The target is a bacterial antibiotic biosynthesis monooxygenase.

Target sequence: MIARIWRGAVRAADADAYVAYIEETGLREYRDTPGNRGAWLLRRMAGDRCEIVTLSHWDSLDSIRAFAGDDVERAVYYPEDERFLIEHDDVVTHWEIFE

Starting antibody Fv, with heavy (HC) and light (LC) chains each numbered sequentially: VH: EVQLVQSGAEVKKPGSSVKVSCKASGYTFTFFSMHWVRQAPGQGLEWIGEIYPQYGETKYNQKFKDRATLTVDKSTSTAYMELSSLRSEDTAVYYCARGTANLVVKILDVWGQGTLVTVSS VL: DIQMTQSPSSVSASVGDRVTITCKASQSSKYPVAWYQQKPGKSPKLLIYKYNVLGSGVPSRFSDSGSGTDFTLTISSLQPEDFATYFCQQADDNSWTFGGGTKVEIK

Structure prediction before any mutation:
Amino acid sequence: MIARIWRGAVRAADADAYVAYIEETGLREYRDTPGNRGAWLLRRMAGDRCEIVTLSHWDSLDSIRAFAGDDVERAVYYPEDERFLIEHDDVVTHWEIFE
Amino acid sequence: EVQLVQSGAEVKKPGSSVKVSCKASGYTFTFFSMHWVRQAPGQGLEWIGEIYPQYGETKYNQKFKDRATLTVDKSTSTAYMELSSLRSEDTAVYYCARGTANLVVKILDVWGQGTLVTVSS
Amino acid sequence: DIQMTQSPSSVSASVGDRVTITCKASQSSKYPVAWYQQKPGKSPKLLIYKYNVLGSGVPSRFSDSGSGTDFTLTISSLQPEDFATYFCQQADDNSWTFGGGTKVEIK
């Protein structure tokens, strides 16, 4: 099983609005993709910033290609991300999960 | 449940205009693009344009650019398509359809029931 | 704009048959092709798109394949409810284009 991890940050004032946006858009699309086994948004407030992590579990890299396209290491963006994100990973990491 | 409910059938004379409404429910209206597609009797599907409700930003099929106007009312979660200078060949079923939020995939995942517009003299 | 040439325009087949529909794009796009089903008197319905991602409630007998400019929709075992018209669709950043449609009729 593969974990896909993306990191970014938003302004602390935008934290709740960003969570609501990504929950209905990005996380829903993760969970609706065949081969997805779970998706979560993690956040941590740090002063005037909110750190964001998206974590998702997948059967394989091929399952991720249905969501992310052929270049699985590139981040998938949404129309409002430019408004919210003050920093972000452009390269997404993939990790082998051992249980 | 995501639903798109369109206004009723219309009969118009050549040279007039029509405005079709599409009321969205079951999702956050400003998070997804809205598209308009038409289908003349016995014919295929033809994309008219799209609007992103958050900003009112539009894109049009060049064929319709001078005659079609897409608008939204965010307070009622309603999209509108107006087509002016109607001709008999504009007789078609007009659909609204929701685009996905994902910038990597362009699909229309929810469709309205369609609105028949008949243009006759 | 991308032009989509869909073939055949119609096909007659029996229940249980394998049916294949093709689309050819005039140029490639970074966006995947999608397929729609339309039953008589109904709205189009999203059926399937790149890497066999099925639309809501779509049975697994539907599959798609292809790359670049050549794309295929396959129904592995035709059922009576699959009697419909099918459309391919591609997009670029500024426009959306549908194929001409394929009417699947039961023989």
């Amino acid at each position: 099983m593969i974990a896909r991890i993306w990191r970014g940050a938003v302004r602390a004032a935008d934290a709740d609005a960003y969570v609501a946006y990504i929950e209905e858009t990005g996380l829903r699309e993760y969970r609706d993709t065949p081969g997805n086994r779970g998706a979560w948004l993690l956040r941590r407030m740090a002063g005037d910033r909110c750190e964001i992590v998206t974590l998702s579990h997948w059967d394989s890299l091929d399952s991720i290609r249905a969501f992310a396209g052929d270049d699985v290491e590139r981040a998938v963006y949404y129309p409002e991300d430019e408004r919210f994100l003050i920093e972000h990973d452009d390269v997404v990491t993939h990790w082998e999960i051992f249980e | 449940e995501v639903q798109l409910v369109q206004s009723g059938a219309e009969v118009k004379k050549p040279g007039s205009s029509v405005k079709v409404s599409c009321k969205a429910s079951g999702y956050t209206f400003t998070f997804f693009s809205m598209h308009w597609v038409r289908q003349a009797p016995g014919q295929g599907l033809e994309w008219i344009g799209e609007i992103y409700p958050q900003y009112g930003e539009t894109k049009y099929n060049q064929k319709f650019k001078d005659r079609a106007t897409l608008t939204v009312d965010k307070s009622t979660s309603t999209a509108y398509m107006e087509l002016s200078s109607l001709r008999s060949e504009d007789t078609a079923v007009y659909y609204c359809a929701r685009g996905t939020a994902n910038l990597v995939v362009k699909i229309l995942d929810v469709w309205g029931q369609g609105t028949l517009v008949t243009v006759s003299s | 704009d991308i032009q989509m040439t869909q073939s055949p325009s119609s096909v007659s087949a029996s229940v249980g048959d394998r049916v294949t529909i093709t689309c050819k794009a005039s140029q490639s796009s970074k966006y995947p092709v999608a397929w729609y089903q339309q039953k008589p008197g109904k709205s189009p319905k999203l059926l399937i798109y790149k890497y066999n991602v099925l639309g809501s409630g779509v049975p697994s007998r539907f599959s798609d394949s292809g790359s670049g400019t050549d794309f295929t929709l396959t129904i592995s075992s035709l059922q009576p409810e699959d009697f419909a018209t099918y459309f391919c669709q591609q997009a670029d950043d500024n426009s959306w284009t549908f194929g001409g449609g394929t009417k699947v009729e039961i023989k």

All structures and binding effects described here are computational predictions rather than measurements.

The first candidate, HC T100E+L103F, alters CDR-H3. In the starting design, which serves as the parent, HC Thr100 grazes the target's Glu29, while HC Leu103 forms a backbone hydrogen bond with target Tyr77 and packs against Tyr77, Tyr78 and Pro79. Taken as a whole, the variant is predicted to bind less tightly than the parent. Its pose is uncertain, but the new carboxylate plausibly repels Glu29, and the rigid phenyl ring may fit poorly where leucine sat.

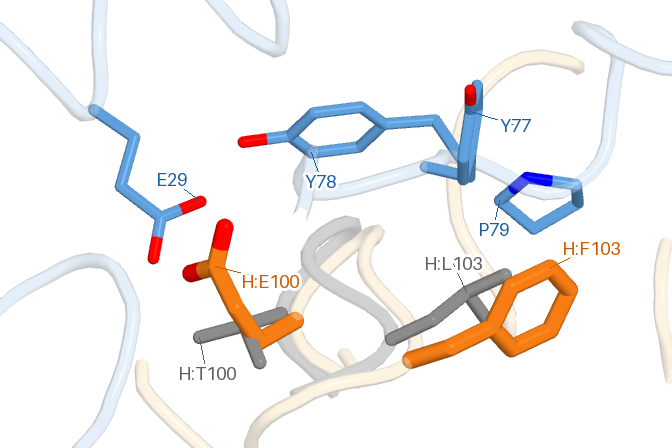
HC T100E+L103F beside target Glu29, Tyr77, Tyr78 and Pro79, with old side chains gray, new ones orange and target residues blue. Each close-up shows one of several predicted models, with close polar atoms joined by dashes; only those that persist from model to model count as bonds in the text.

HC Q54E changes a CDR-H2 glutamine that lightly touches target Glu80. Benchmarked against the parent, the variant ranks lower for predicted binding. No reliable pose emerges, but since glutamate and glutamine are nearly the same shape, repulsion from Glu80 is the likeliest cause.

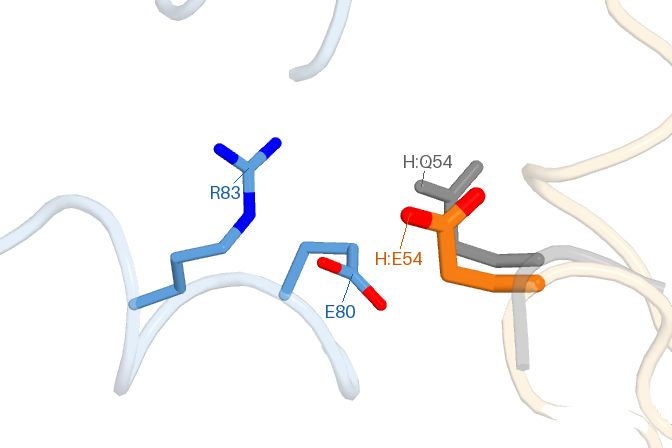
HC Q54E near target Glu80 and Arg83.

LC Y51H replaces a CDR-L2 tyrosine that hydrogen-bonds to target Asp70. The substitution is predicted to reduce affinity. The new contacts cannot be assigned with confidence, although the smaller imidazole may lack the reach and packing surface of the phenol.

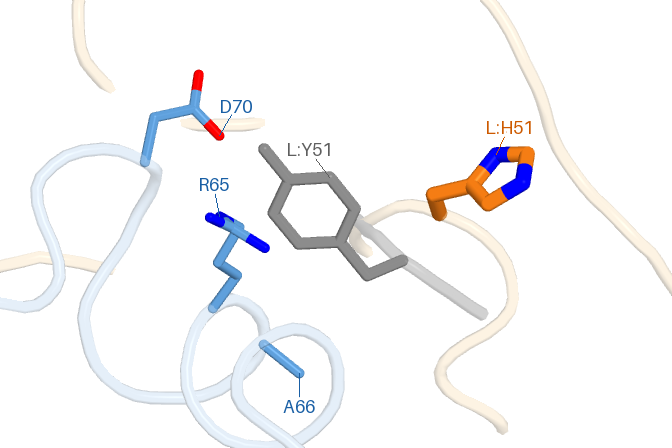
LC Y51H, overlaid on the parent's pose, with target Arg65, Ala66 and Asp70.

HC V105Y enlarges a CDR-H3 residue that has no stable contact with the target. On its own, this variant is expected to bind about as tightly as the parent, and it is not carried forward. The tyrosine hydrogen-bonds to target Glu29 and lies against it. However, HC Phe31 trades contact with target Thr25 for Ala20, and HC Leu103 loses target Tyr78, so the gains and losses may cancel.

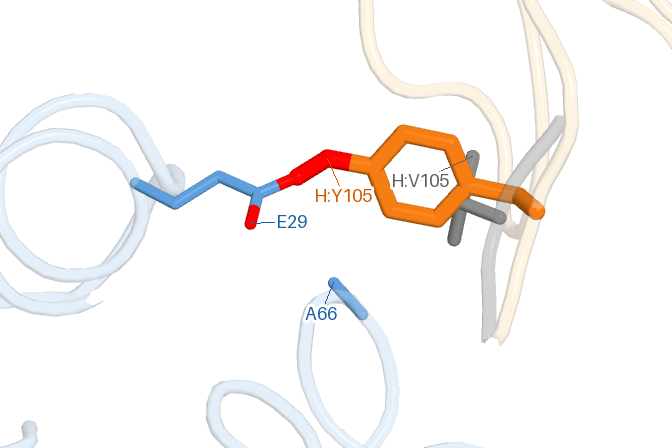
HC V105Y with target Glu29 and Ala66.

HC Y27G+Q54D+N102I spans all three heavy-chain loops. HC Tyr27 and Gln54 only brush target Glu24 and Glu80, respectively, whereas HC Asn102 hydrogen-bonds to target Glu29 and rests on Tyr78. Compared with the parent, the candidate ranks far lower for computed binding, and it has no dependable pose. Isoleucine cannot make the side-chain hydrogen bond, aspartate brings negative charge near Glu80, and glycine may loosen CDR-H1. Any of these could contribute.

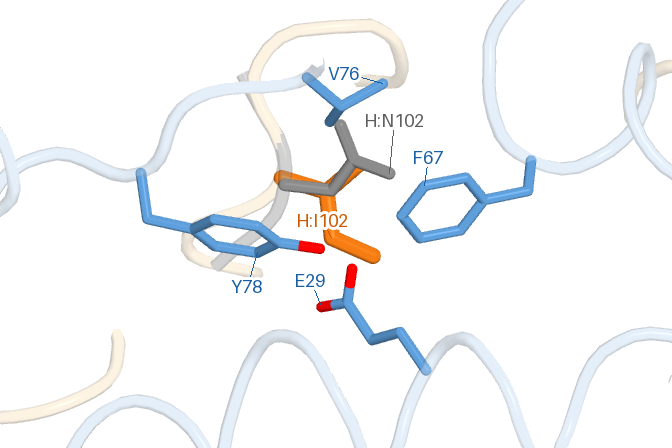
HC N102I, overlaid on the parent's pose, with target Glu29, Phe67, Val76 and Tyr78.

HC F32H exchanges the CDR-H1 ring that lies against target Glu24. The substitution sharply reduces modelled affinity. The resulting geometry is unresolved, but a smaller, more polar ring may pack less well against the methylene groups of the glutamate or give the loop less support.

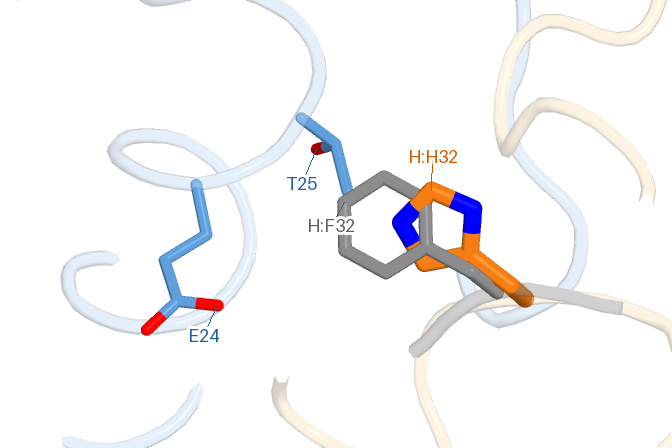
HC F32H beside target Glu24 and Thr25.

The next candidate combines HC T28N+K106R with LC V53S. HC Thr28 hydrogen-bonds to target Glu24 through both backbone and side chain, HC Lys106 makes no persistent contact, and LC Val53 packs against target Ala66. Together, the changes are expected to leave binding much weaker than in the parent. Without a trustworthy pose, the loss of the threonine hydroxyl and of the valine's nonpolar surface remain only possible explanations.

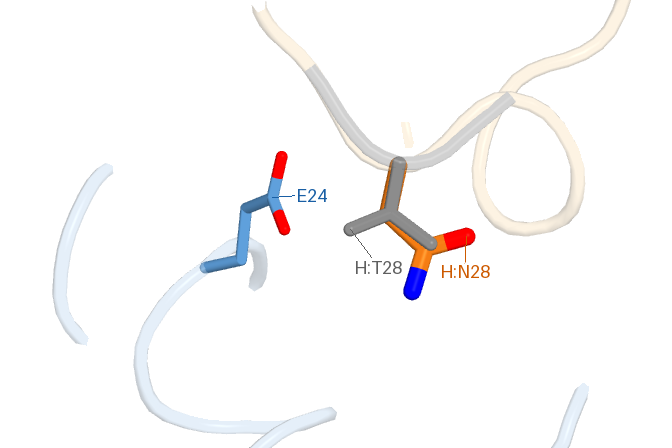
HC T28N, overlaid on the parent's pose, with target Glu24.

HC T28I + LC Y51K replaces two hydroxyl-bearing residues, which hydrogen-bond to target Glu24 and Asp70, respectively. Set against the parent, the variant ranks lower for predicted binding. It cannot be placed reliably on the target. Isoleucine keeps the branching of threonine but lacks its hydrogen-bond donor, and any attraction between the lysine and Asp70 is apparently too little to compensate.

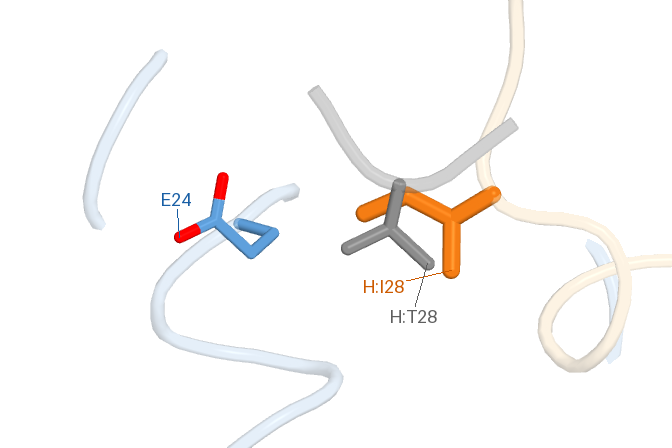
HC T28I next to target Glu24.

HC S33Y+L103H alters a CDR-H1 serine with no lasting target contact, along with the leucine that lies across target Tyr77 to Pro79. The pair enhances predicted affinity, and this candidate becomes the parent. HC Tyr33 now reaches target Pro79, while the packing of HC His103 is confined to Tyr77. Aromatic rings often sit favorably against proline, which makes the tyrosine a plausible source of the gain, although neither substitution is tested alone.

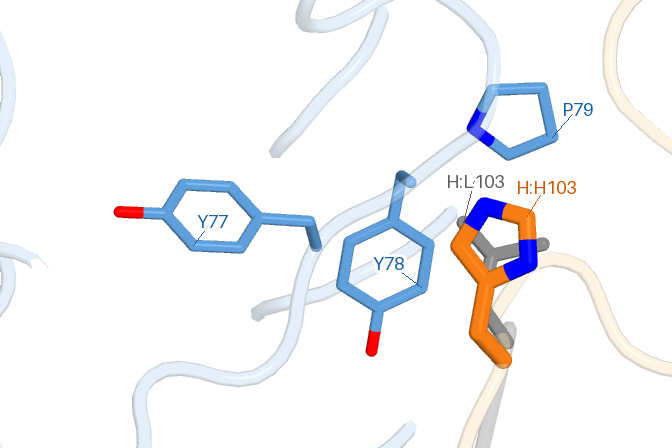
HC L103H with target Tyr77, Tyr78 and Pro79.

HC T100H changes the threonine at the edge of target Glu29. With this single change, the variant is predicted to bind more tightly than the parent, which it replaces. The histidine packs against Glu29 and hydrogen-bonds to it. LC Lys50 also gains a salt bridge to that glutamate and a hydrogen bond to the backbone of target Phe67, although HC Phe31 loses target Thr25. A longer hydrogen-bond donor seems to suit this acidic site, and part of the benefit may come through the lysine.

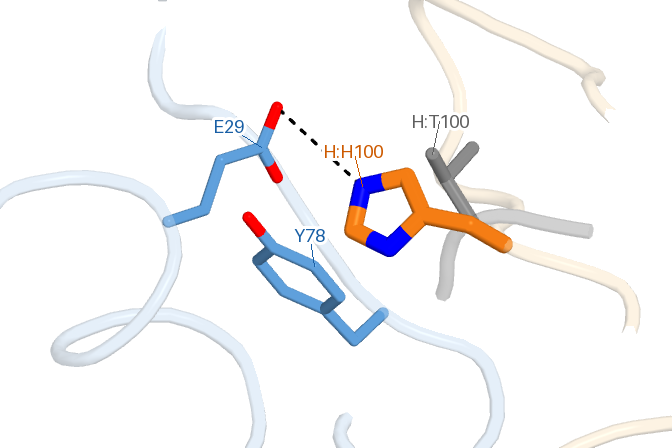
HC T100H beside target Glu29 and Tyr78.

HC T28R puts arginine in place of the threonine that holds target Glu24 by two hydrogen bonds. Relative to the new parent, the variant ranks far lower for computed binding. Arginine keeps the backbone bond and lies against Glu24, but forms neither a side-chain hydrogen bond nor a salt bridge. A backbone bond that this parent makes between HC His103 and target Tyr77 also disappears. Opposite charge appears to be a poor substitute for a short, well-placed hydroxyl.

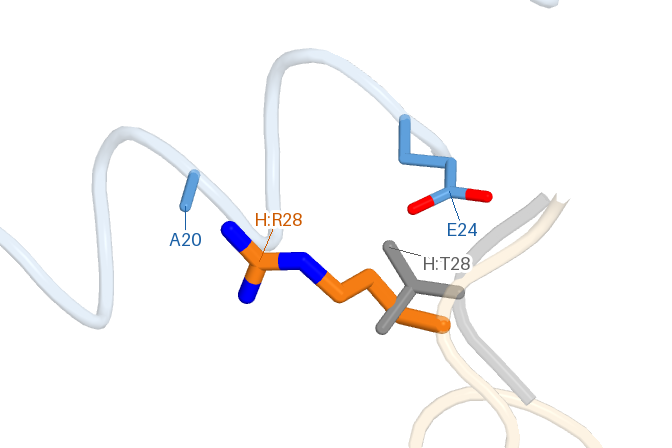
HC T28R with target Ala20 and Glu24.

HC H103I + LC V53Y involves both chains. In the parent, HC His103 hydrogen-bonds to the backbone of target Ala75 and Tyr77 and contacts Val76, while LC Val53 rests on target Ala66. The substitutions greatly reduce predicted affinity. The isoleucine touches only target Pro79, and the tyrosine merely skims target Pro34. HC Ala101 and Asn102 gain some packing, but this probably cannot offset the lost backbone bonds and Ala66 contact.

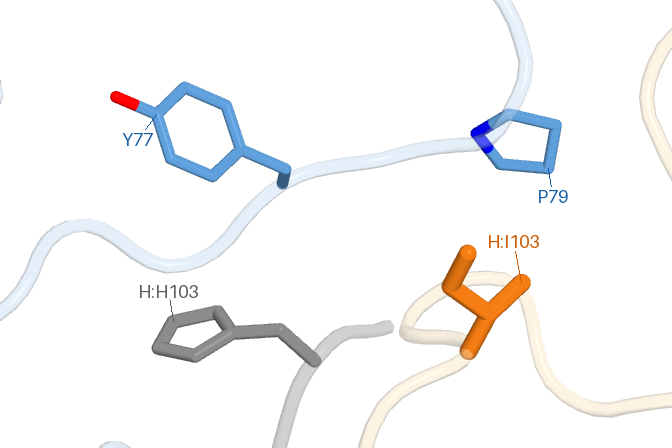
HC H103I, with the parent overlaid on the new pose, beside target Tyr77 and Pro79.

HC H103L+I107Q+D109L returns that same histidine to leucine and changes two CDR-H3 residues that lack steady target contacts. As a set, these changes are expected to tighten binding, and all three pass into the next parent. HC Leu103 keeps the backbone bond to target Tyr77 and again covers Tyr77 to Pro79. HC Phe31 and Ala101 pick up target Thr25, and the backbone of Ala101 bonds to target Glu29, while HC His100 and Tyr55 lose hydrogen bonds to target Glu29 and Arg83, respectively. HC Gln107 and Leu109 still make no stable contact, so any effect of theirs is presumably on loop shape and cannot be separated from that of the reversion.

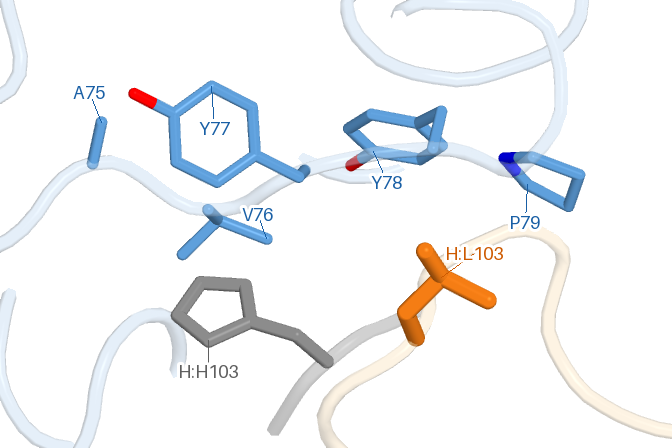
HC H103L along target residues Ala75 to Pro79.

HC Y33G+N102W removes the ring lying on target Pro79 and replaces the asparagine that bonds to target Glu29 and packs against Val76 and Tyr78. Benchmarked against the parent, the candidate ranks far lower for predicted binding. No pose is well supported, but tryptophan may be too bulky for the asparagine's niche, and glycine has no side chain to offer the proline.

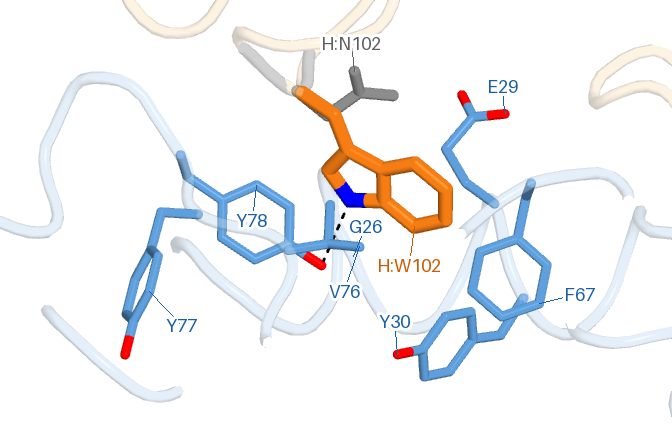
HC N102W among target Glu29, Tyr30, Phe67, Val76 and Tyr78.

HC T28N+Y55D changes the threonine bonded to target Glu24 and a CDR-H2 tyrosine that both packs against target Glu80 and hydrogen-bonds to it. The pair markedly lowers modelled affinity. HC Asn28 retains only the backbone bond, and HC Asp55 makes no stable contact. The binder probably suffers from a weaker hold on both glutamates, perhaps compounded by repulsion between the aspartate and Glu80.

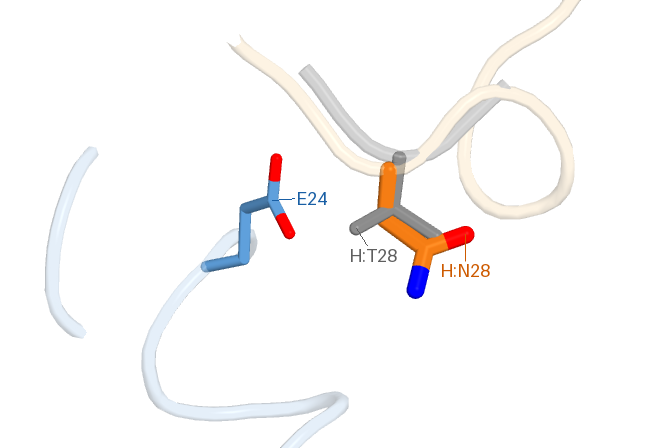
HC T28N beside target Glu24.

Another candidate joins HC Y33F+A101R with LC Y51V. HC Tyr33 contacts target Pro79, HC Ala101 nestles against target Thr25 and Tyr78 with its backbone bonded to Glu29, and LC Tyr51 now lies along target Ala66 to Gly69. In combination, the changes are predicted to make binding much weaker than in the parent. The pose is indeterminate, but crowding by arginine and the loss of the light-chain ring seem likelier causes than the conservative change to phenylalanine.

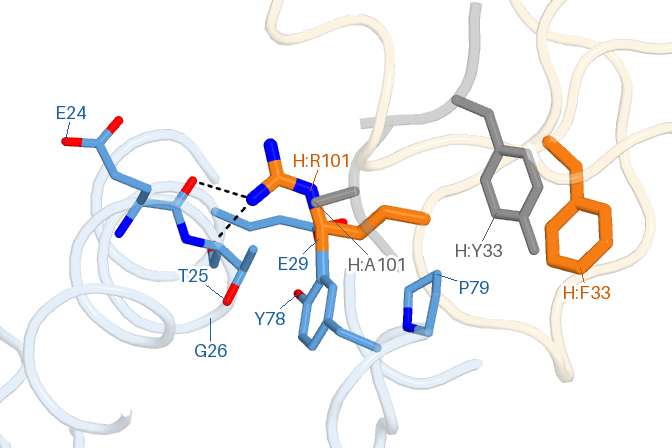
HC Y33F+A101R with target Glu24, Thr25, Glu29, Tyr78 and Pro79.

HC N102K substitutes lysine for the asparagine that bonds to target Glu29 and contacts Val76 and Tyr78. Against the parent, the variant ranks far lower for computed binding. Yet the lysine forms a salt bridge with Glu29 and packs against target Phe67, Val76 and Tyr78. Elsewhere, HC His100 and Tyr55 regain their hydrogen bonds, while HC Ala101 loses its backbone bond to Glu29 and HC Val104 leaves Val76. These mixed changes do not readily explain so large a drop, although the longer side chain may displace the loop.

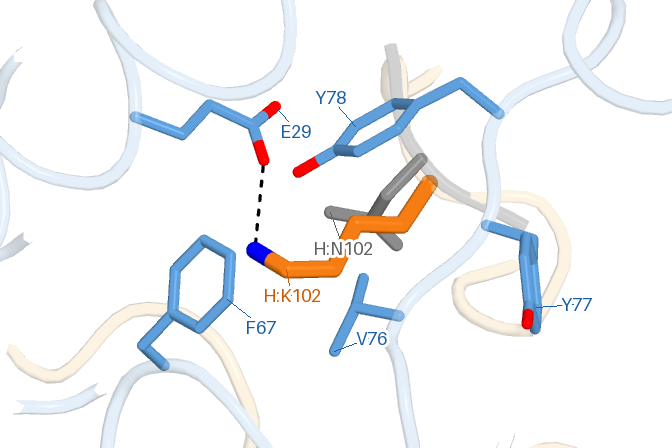
HC N102K among target Glu29, Phe67, Val76, Tyr77 and Tyr78.

The best design overall carries HC S33Y+T100H+I107Q+D109L, with HC Leu103 restored and the light chain unchanged. It ranks far above the starting design for predicted binding, and its interface is modelled with confidence.

Final sequence: VH: EVQLVQSGAEVKKPGSSVKVSCKASGYTFTFFYMHWVRQAPGQGLEWIGEIYPQYGETKYNQKFKDRATLTVDKSTSTAYMELSSLRSEDTAVYYCARGHANLVVKQLLVWGQGTLVTVSS VL: DIQMTQSPSSVSASVGDRVTITCKASQSSKYPVAWYQQKPGKSPKLLIYKYNVLGSGVPSRFSDSGSGTDFTLTISSLQPEDFATYFCQQADDNSWTFGGGTKVEIK

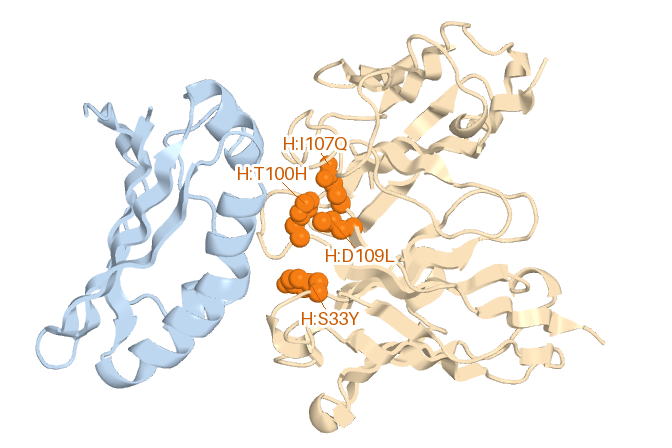
The final complex, with the target pale blue, the binder pale orange and side chains that differ from the start as orange spheres.

The predictions favor a binder that meets this target's glutamates with neutral hydrogen-bond donors and aromatic rings. Target Glu24 is best served by the hydroxyl of HC Thr28, flanked by HC Phe31 and Phe32, and target Glu80 by HC Tyr52 and Tyr55. Around target Glu29, the preference is for compact residues at HC Ala101 and Asn102 and for histidine at HC position 100, the only gain traced to a single substitution, although its hydrogen bond does not persist in the final design.

The target's Val76 to Pro79 segment calls for nonpolar packing and backbone pairing, supplied by HC Leu103 with support from HC Val104 and Tyr33. LC Tyr51 and Val53 add a broad ring and a small hydrophobic group around target Ala66. The predictions disfavor acidic residues at HC positions 54, 55 and 100, bulky ones at 101 and 102, and smaller or more polar replacements for the contacting rings, though several of these lessons rest on combined substitutions. They also argue against simply matching charges: arginine at HC position 28 and lysine at 102 each face a glutamate, yet both give far lower predicted affinity than the short, neutral residues they replace.